Interviewer: What surface does this nanobody cover?

Designer: It covers a pocket of strands and surrounding loops, with nearby helices, on 2-amino-4-hydroxy-6-hydroxymethyldihydropteridine diphosphokinase, a folate pathway enzyme from Gammaproteobacteria. All structures and binding effects here are computed, and would take experiments to confirm.

Interviewer: The target sequence is: MIVYLGVGSNIDADHHINIAKQAIQTYYPSSQFSRTFESEAVGFVGDNFLNLVAEIETSTPLEQLIEDIKHLEDQLGRVRGGEKFSSRTIDIDILLYGDLICEKPIVLPRDEILENAYVLWPLSEMRPLLKVPGSNQTYSQKWQAFNKDSQKIVPLDKNG

The starting nanobody is: QVQLVESGGGVVQPGRSLRLSCAASGFTVSRYDMGWYRQAPGKQRELVAYIDSGEGDIRYADSVKGRFTISRDNSKNTMYLQMNSLKPEDTAVYYCARGDRGGPGKVYWGQGTQVTVSS

A model of the two together, with the target as the first chain:
Amino acid sequence: MIVYLGVGSNIDADHHINIAKQAIQTYYPSSQFSRTFESEAVGFVGDNFLNLVAEIETSTPLEQLIEDIKHLEDQLGRVRGGEKFSSRTIDIDILLYGDLICEKPIVLPRDEILENAYVLWPLSEMRPLLKVPGSNQTYSQKWQAFNKDSQKIVPLDKNG
Amino acid sequence: QVQLVESGGGVVQPGRSLRLSCAASGFTVSRYDMGWYRQAPGKQRELVAYIDSGEGDIRYADSVKGRFTISRDNSKNTMYLQMNSLKPEDTAVYYCARGDRGGPGKVYWGQGTQVTVSS
């Protein structure tokens, strides 16, 4: 099963992104990563975010993968509870689990993929031919149509 | 366009109950992480109750556990906060919020509804 993870941080972000990539690579040796992107916090006061998308391959069922990702976040120093809608040390979110469409145990595909440049740009760049589940359109087509002026975001490194 | 509209606030005596409503438009409430926050005069906004998308894992602030209940009604696209056994320290403006995961603070706030608990 091919799974896509959104990875983000705005507290000591270079550090937390790096240790997240290393941990993901350790648990999922075939993992691949998009470029890292930087964007400004919107809707609260905080430092800039760094975001990327990871592709992993796993035979783990979705329900167990959710728990495995929660444990990984905890190992990487995620503080839970009252941090919702604020600065975050690390977030690792399951964006896609193959082409599965469901509302439980979590909502997949994540709606944030098509709504937010910090997910759509890295995913579409990484896998331009990947189709939106239930659609004939690719994520590259969705990115082409995205209003790029609506969200301020830049790649961290020009080559990737 | 994403909009959140709170209602149900008011002035009540201690020990009484209120139910707050958050009517959402522009998205489906069950598909997003959502919560209730409150802000008392001169204090920072604080989490009251939170419900994740999907299975709807729920979390409460310690000060309201056992008294407040968060819920959603998908047929009305509305989130609720049932507030029982209200105390003067629950006095605040209550806000509903939707946040997108993993990103640079895309939080959508409602306008707020005042709750005043006084004897």

Numbering runs sequentially along each chain, with no antibody scheme, and each round is compared with the parent, the best design so far. What happens with G35N in CDR1 and S53T in CDR2?

Designer: Predicted affinity falls. In the parent, Gly35 grazes target Phe85, and Ser53 hydrogen-bonds to target Arg110. Both swaps add bulk and may crowd those neighbours, but the variant has no reliable pose, and neither swap can be blamed alone.

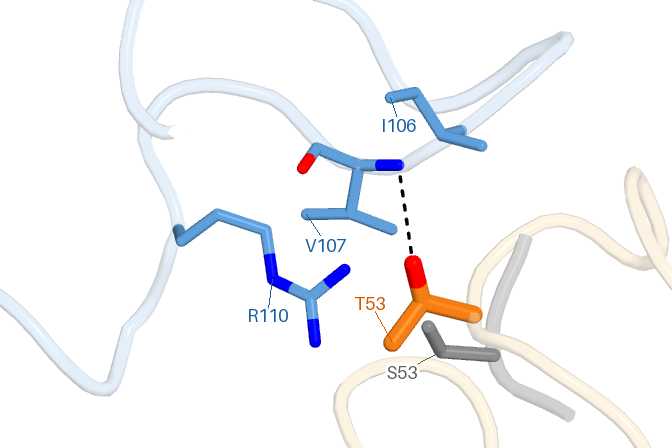
S53T beside target Ile106, Val107 and Arg110, with the old side chain gray, the new one orange and target residues blue. Here and below, any dashes link polar atoms that lie close in one sampled model; the text goes by what most predictions agree on, which may be fewer bonds.

Interviewer: What about G102R with V107Q, both in CDR3?

Designer: The modelled interface deteriorates sharply. The backbone of binder Gly102 hydrogen-bonds to target Asn51, while binder Val107 rests against target Phe85. Arginine may overfill the pocket, and glutamine may spoil a nonpolar contact, though the variant cannot be placed well enough to tell.

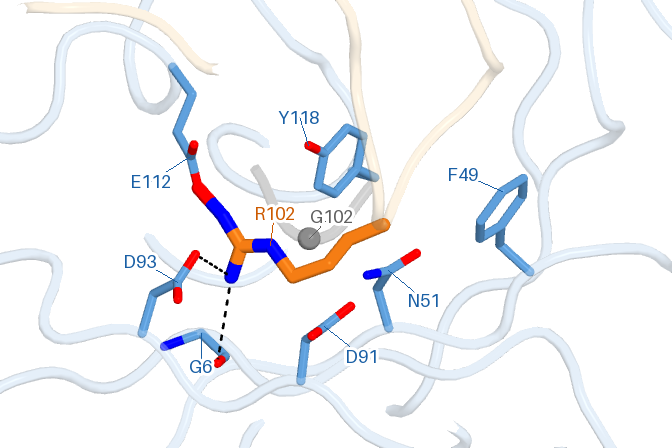
G102R among target Asn51, Asp91, Asp93 and Tyr118.

Interviewer: And D100S, in the same loop?

Designer: It is predicted to impair binding. Binder Asp100 lies near target Glu112 and Glu115, so removing its charge looks attractive. However, it also sits against Glu112 and hydrogen-bonds to target Asn116. Serine's contacts are uncertain, but those interactions may be worth more than the relief from repulsion.

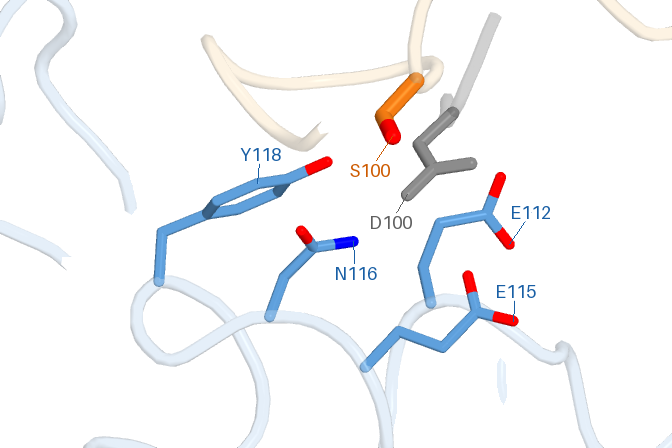
D100S near target Glu112, Glu115 and Asn116.

Interviewer: How does Y50M in CDR2 fare?

Designer: Predicted affinity is about level, so the parent stays. Binder Tyr50 lies against target Lys84 and Phe85. Methionine keeps only the Phe85 contact, and the binder's framework Tyr37 loses its hydrogen bond to the Lys84 backbone. Covering the phenyl ring may be this position's main job.

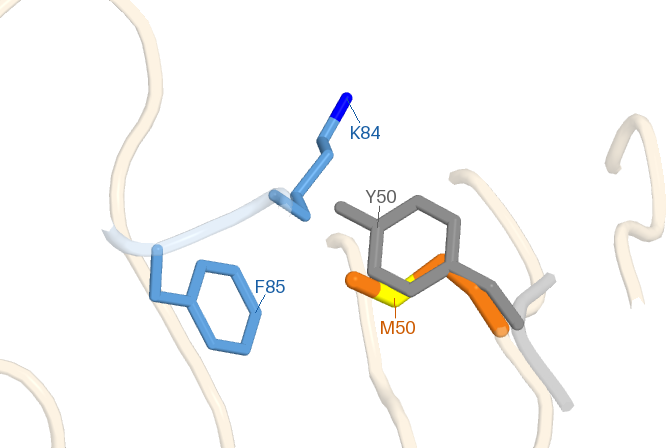
Y50M beside target Lys84 and Phe85.

Interviewer: What does G105Y do in CDR3?

Designer: The modelled interface improves, and this becomes the parent. Binder Gly105 only skims target Val42, Phe44, Phe49 and Arg88, whereas tyrosine presses against Phe85 and Arg88. Binder Pro104 also gains contact with target Asn51 and a backbone hydrogen bond to target Tyr118. An aromatic ring suits both a phenyl ring and arginine's flat end, and these gains plausibly outweigh the hydrogen bonds lost from binder Tyr32 and Glu55 to target Asp111 and Pro105.

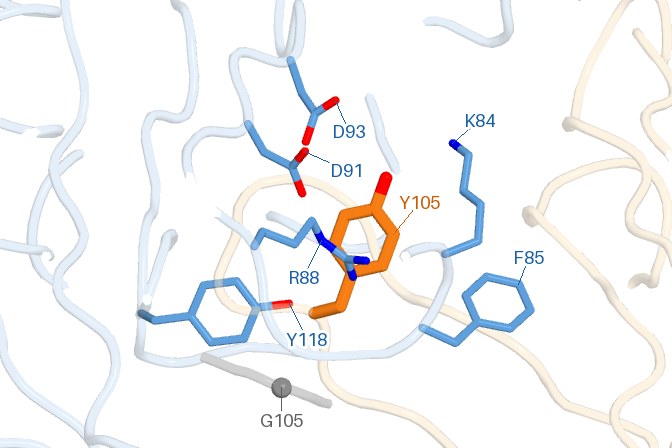
G105Y near target Phe85 and Arg88, with the old binder laid onto the new pose.

Interviewer: What comes of D33S in CDR1?

Designer: The modelled interaction gets much weaker. Binder Asp33 sits against target Phe85, and the serine variant has no dependable placement. That contact alone does not explain so large an effect.

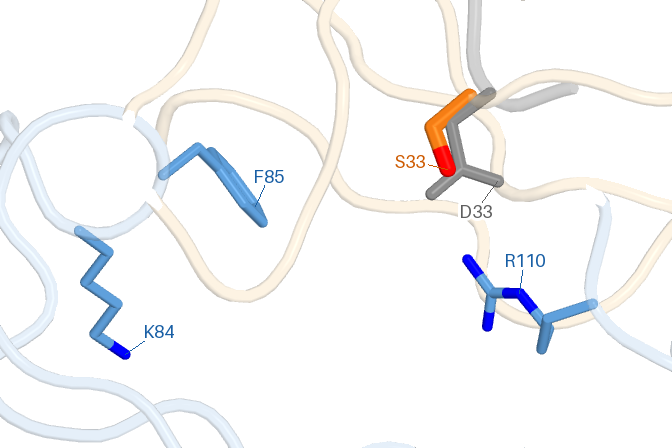
D33S near target Lys84, Phe85 and Arg110.

Interviewer: Suppose G102R is paired with K106L.

Designer: Predicted affinity falls steeply. In this parent, the Gly102 backbone hydrogen-bonds to target Asp93, while binder Lys106 brushes target Asn116, Tyr118 and Gln151. Arginine beside an aspartate sounds favorable, but a salt bridge needs room. No trustworthy pose emerges, and this round cannot separate the swaps.

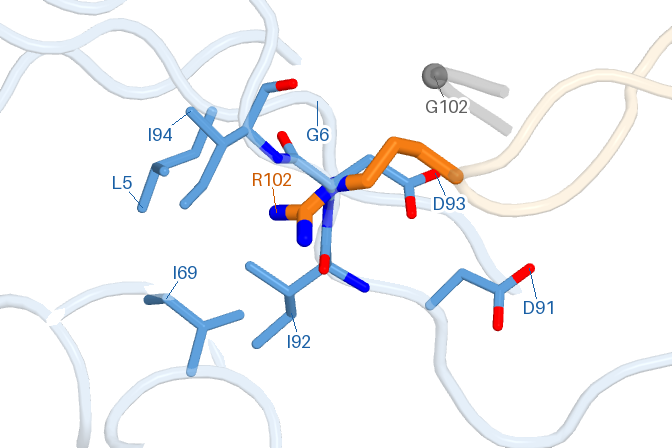
G102R near target Asp91 and Asp93, with the variant laid onto the earlier design's pose.

Interviewer: And K106L by itself?

Designer: The modelled interface deteriorates, though less than with the pair. Leucine trades lysine's light contacts for one with target Val42, and binder Asp57 gains a salt bridge to target Lys70. Meanwhile binder Tyr32 and Pro104 lose their packing with target Glu112 and Asn51, respectively. The new contact seems to cost fit elsewhere, and the milder decline suggests that Arg102 adds harm of its own.

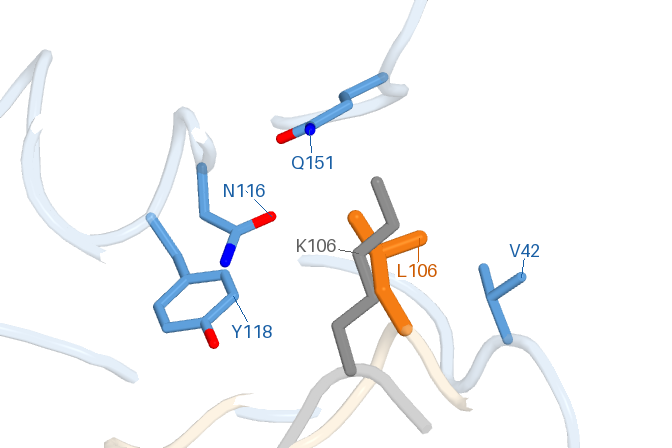
K106L among target Val42, Asn116, Tyr118 and Gln151.

Interviewer: Where does Y105R lead?

Designer: To a weaker modelled interaction. Binder Tyr105 lies against target Phe85 and Arg88. Arginine removes the ring and could bring a positive charge up to Arg88, although its actual position is unresolved.

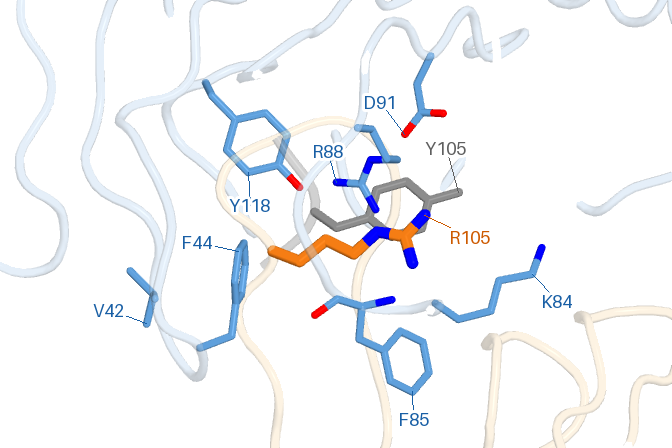
Y105R near target Lys84, Phe85 and Arg88.

Interviewer: How about G102Y?

Designer: It is predicted to impair binding severely. Binder Gly102 brings its backbone within hydrogen-bonding reach of target Asp93, and with tyrosine no convincing complex forms in the model. Together with the arginine rounds, this suggests too little space for a large side chain, charged or aromatic.

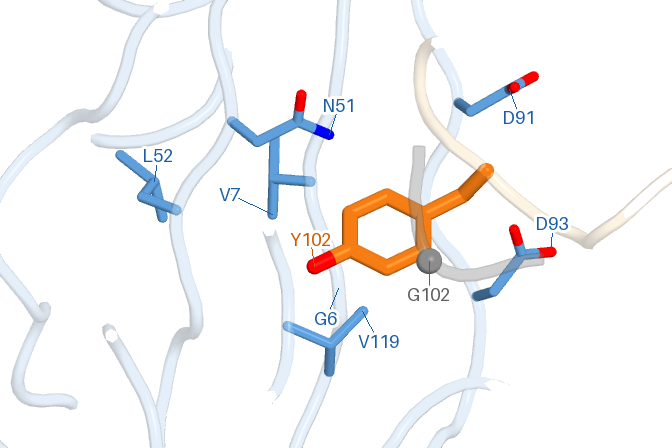
G102Y among target Gly6, Asn51, Asp91 and Asp93.

Interviewer: Back in CDR2, what is the effect of S53D?

Designer: Predicted affinity drops a long way. Binder Ser53 hydrogen-bonds to target Arg110, and aspartate could in principle make that a salt bridge. Yet the variant's pose is uncertain. The site may need a small, neutral hydroxyl more than an opposite charge.

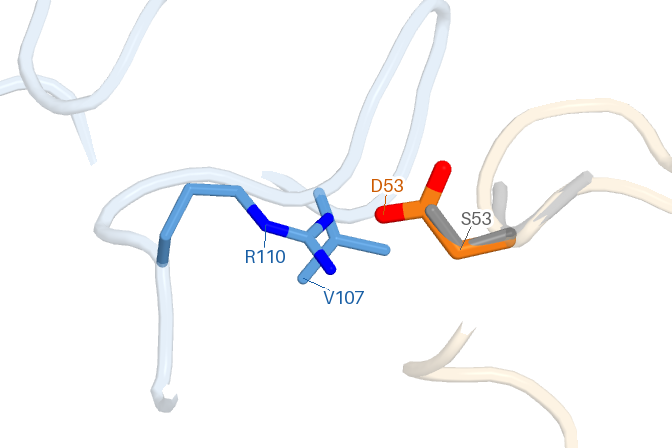
S53D beside target Val107 and Arg110, with the variant laid onto the earlier design's pose.

Interviewer: And S53H together with G103N?

Designer: The modelled interface deteriorates greatly. Histidine replaces the binder hydroxyl that bonds to target Arg110. Asparagine adds a side chain where binder Gly103 lightly meets target Val7, Gly8, Asn51, Asp93 and Tyr118. Either could cause crowding, and there is no reliable structure to show which.

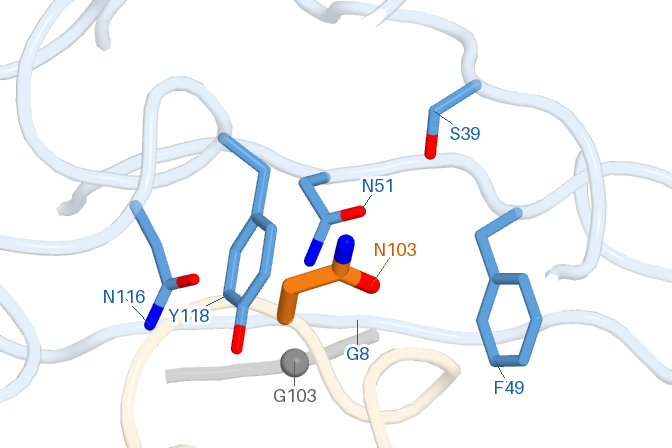
G103N near target Gly8, Asn51 and Tyr118, with the variant laid onto the earlier design's pose.

Interviewer: What happens with P104G in CDR3?

Designer: Predicted affinity rises, and the swap joins Tyr105 in the parent. Binder Pro104 nestles against target Phe49, Asn51 and Tyr118, with a backbone hydrogen bond to Tyr118, while glycine merely grazes the two rings. The gains lie elsewhere. Binder Tyr105 now meets Phe49 and forms a backbone-to-backbone hydrogen bond with target Val42, and the backbone of binder framework Leu47 bonds to target Glu83. Removing proline's constraint probably lets the loop settle differently.

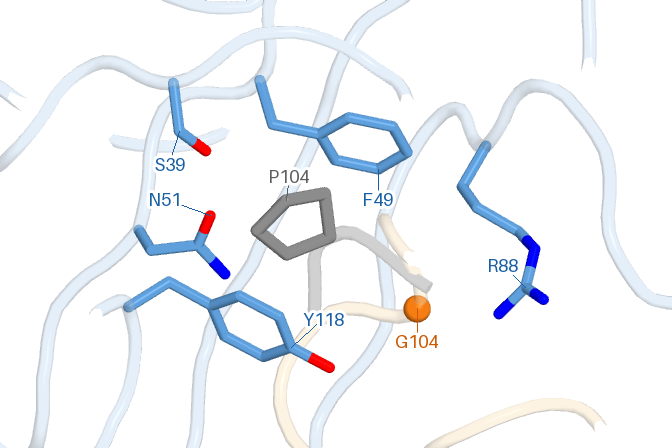
P104G among target Phe49, Asn51, Arg88 and Tyr118.

Interviewer: What does G54Y do in CDR2?

Designer: The modelled interaction is essentially unchanged, so the parent keeps glycine. Binder Gly54 skims target Glu103, Pro105 and Val107. Tyrosine reaches target Asp93 and Ile106 and hydrogen-bonds to the backbone of target Ile94. However, binder Glu55 loses contact with target Lys104, and binder Tyr105 loses its bond to target Val42. Gains and losses appear to cancel.

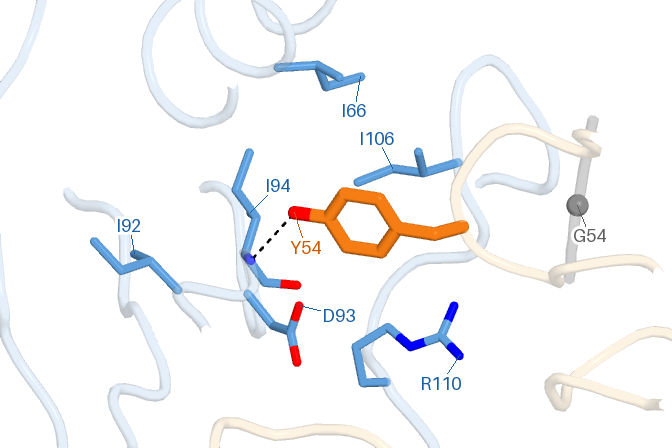
G54Y near target Asp93, Ile94 and Ile106, with the old binder laid onto the new pose.

Interviewer: And G99P in CDR3?

Designer: That is predicted to impair binding heavily. Binder Gly99 has only glancing contact with target Phe85 and Glu112, and the proline variant cannot be placed with confidence. Proline may forbid a backbone shape that the loop needs.

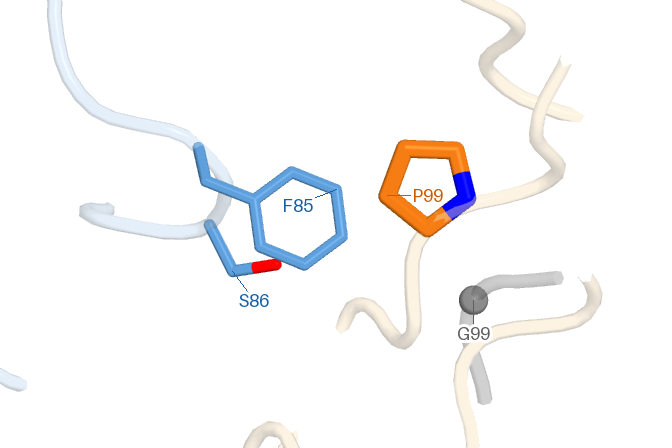
G99P beside target Phe85 and Ser86.

Interviewer: How do D33S and G103W fare together?

Designer: The modelled interaction becomes far weaker, with no credible pose. In the parent, Asp33 contacts target Phe85, and binder Gly103 lies loosely among target residues including Gly8, Asn51 and Asp93. Tryptophan may well be too large there, but D33S alone is very damaging in an earlier parent, so tryptophan's share is unknown.

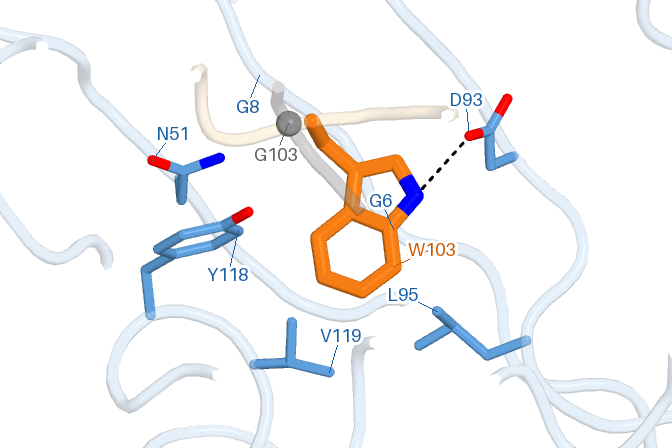
G103W among target Gly8, Asn51, Asp93 and Tyr118.

Interviewer: What about E55Y in CDR2 with Y105G in CDR3?

Designer: The pair is predicted to improve binding, and both swaps are kept. Binder Tyr55 retains glutamate's contacts with target Lys104 and Pro105, including the backbone bond to Pro105, and adds a hydrogen bond to target Glu63. Binder Gly105 gives up the ring's contact with target Phe49 but keeps the backbone bond to target Val42, while the binder's Gly104 backbone gains a bond to target Arg88. Binder Arg101 loses its salt bridge to target Asp93, and binder Val107 its contact with target Gly43. Tyrosine may suit an acidic neighbour better than glutamate does, and the ring at 105 may matter less once Pro104 is gone, but neither swap is isolated.

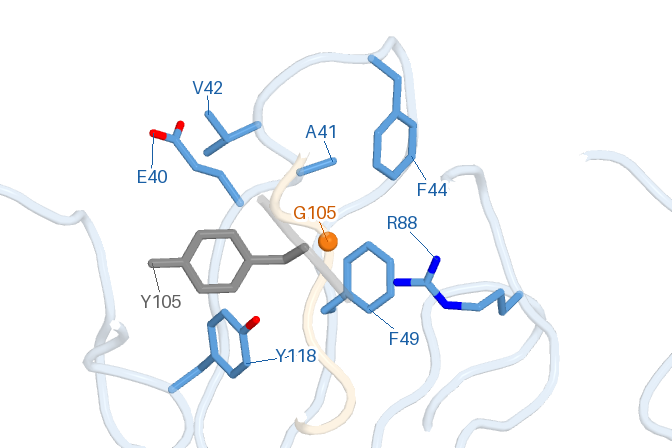
Y105G near target Val42, Phe44, Phe49 and Arg88.

Interviewer: Which design is best overall?

Designer: That last one, with a confidently modelled interface and predicted binding far better than the start's. Position 105 is glycine again, so only E55Y and P104G distinguish it from the start.

Its sequence is: QVQLVESGGGVVQPGRSLRLSCAASGFTVSRYDMGWYRQAPGKQRELVAYIDSGYGDIRYADSVKGRFTISRDNSKNTMYLQMNSLKPEDTAVYYCARGDRGGGGKVYWGQGTQVTVSS

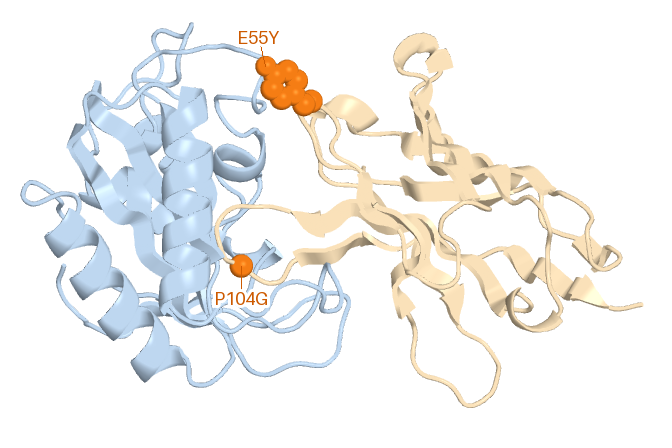
The whole final complex, with the target pale blue, the binder pale orange and the side chains that differ from the start as orange spheres.

Interviewer: So what does this target want from a binder?

Designer: The predictions favor a slim CDR3 that binds through its backbone. Binder glycines 102 to 105 hydrogen-bond to target Asp93, Asn51, Arg88 and Val42. Target Phe85 is surrounded by binder Asp33, Tyr37, Tyr50, Ala97 and Val107, with methionine tolerated at 50. Binder Arg31 pairs with target Glu103 and Asp111, and binder Arg98 with target Glu115. In CDR2, the favored design has a small serine at 53 facing target Arg110, and a tyrosine at 55 reaching target Glu63.

On the binder, the predictions also favor keeping Asp33, Asp100 and Lys106, even where their contacts look modest or awkward. They argue against bulk at 102, proline at 99, aspartate at 53 and arginine at 105. Larger residues at 103 look doubtful too, though that evidence comes only from paired swaps.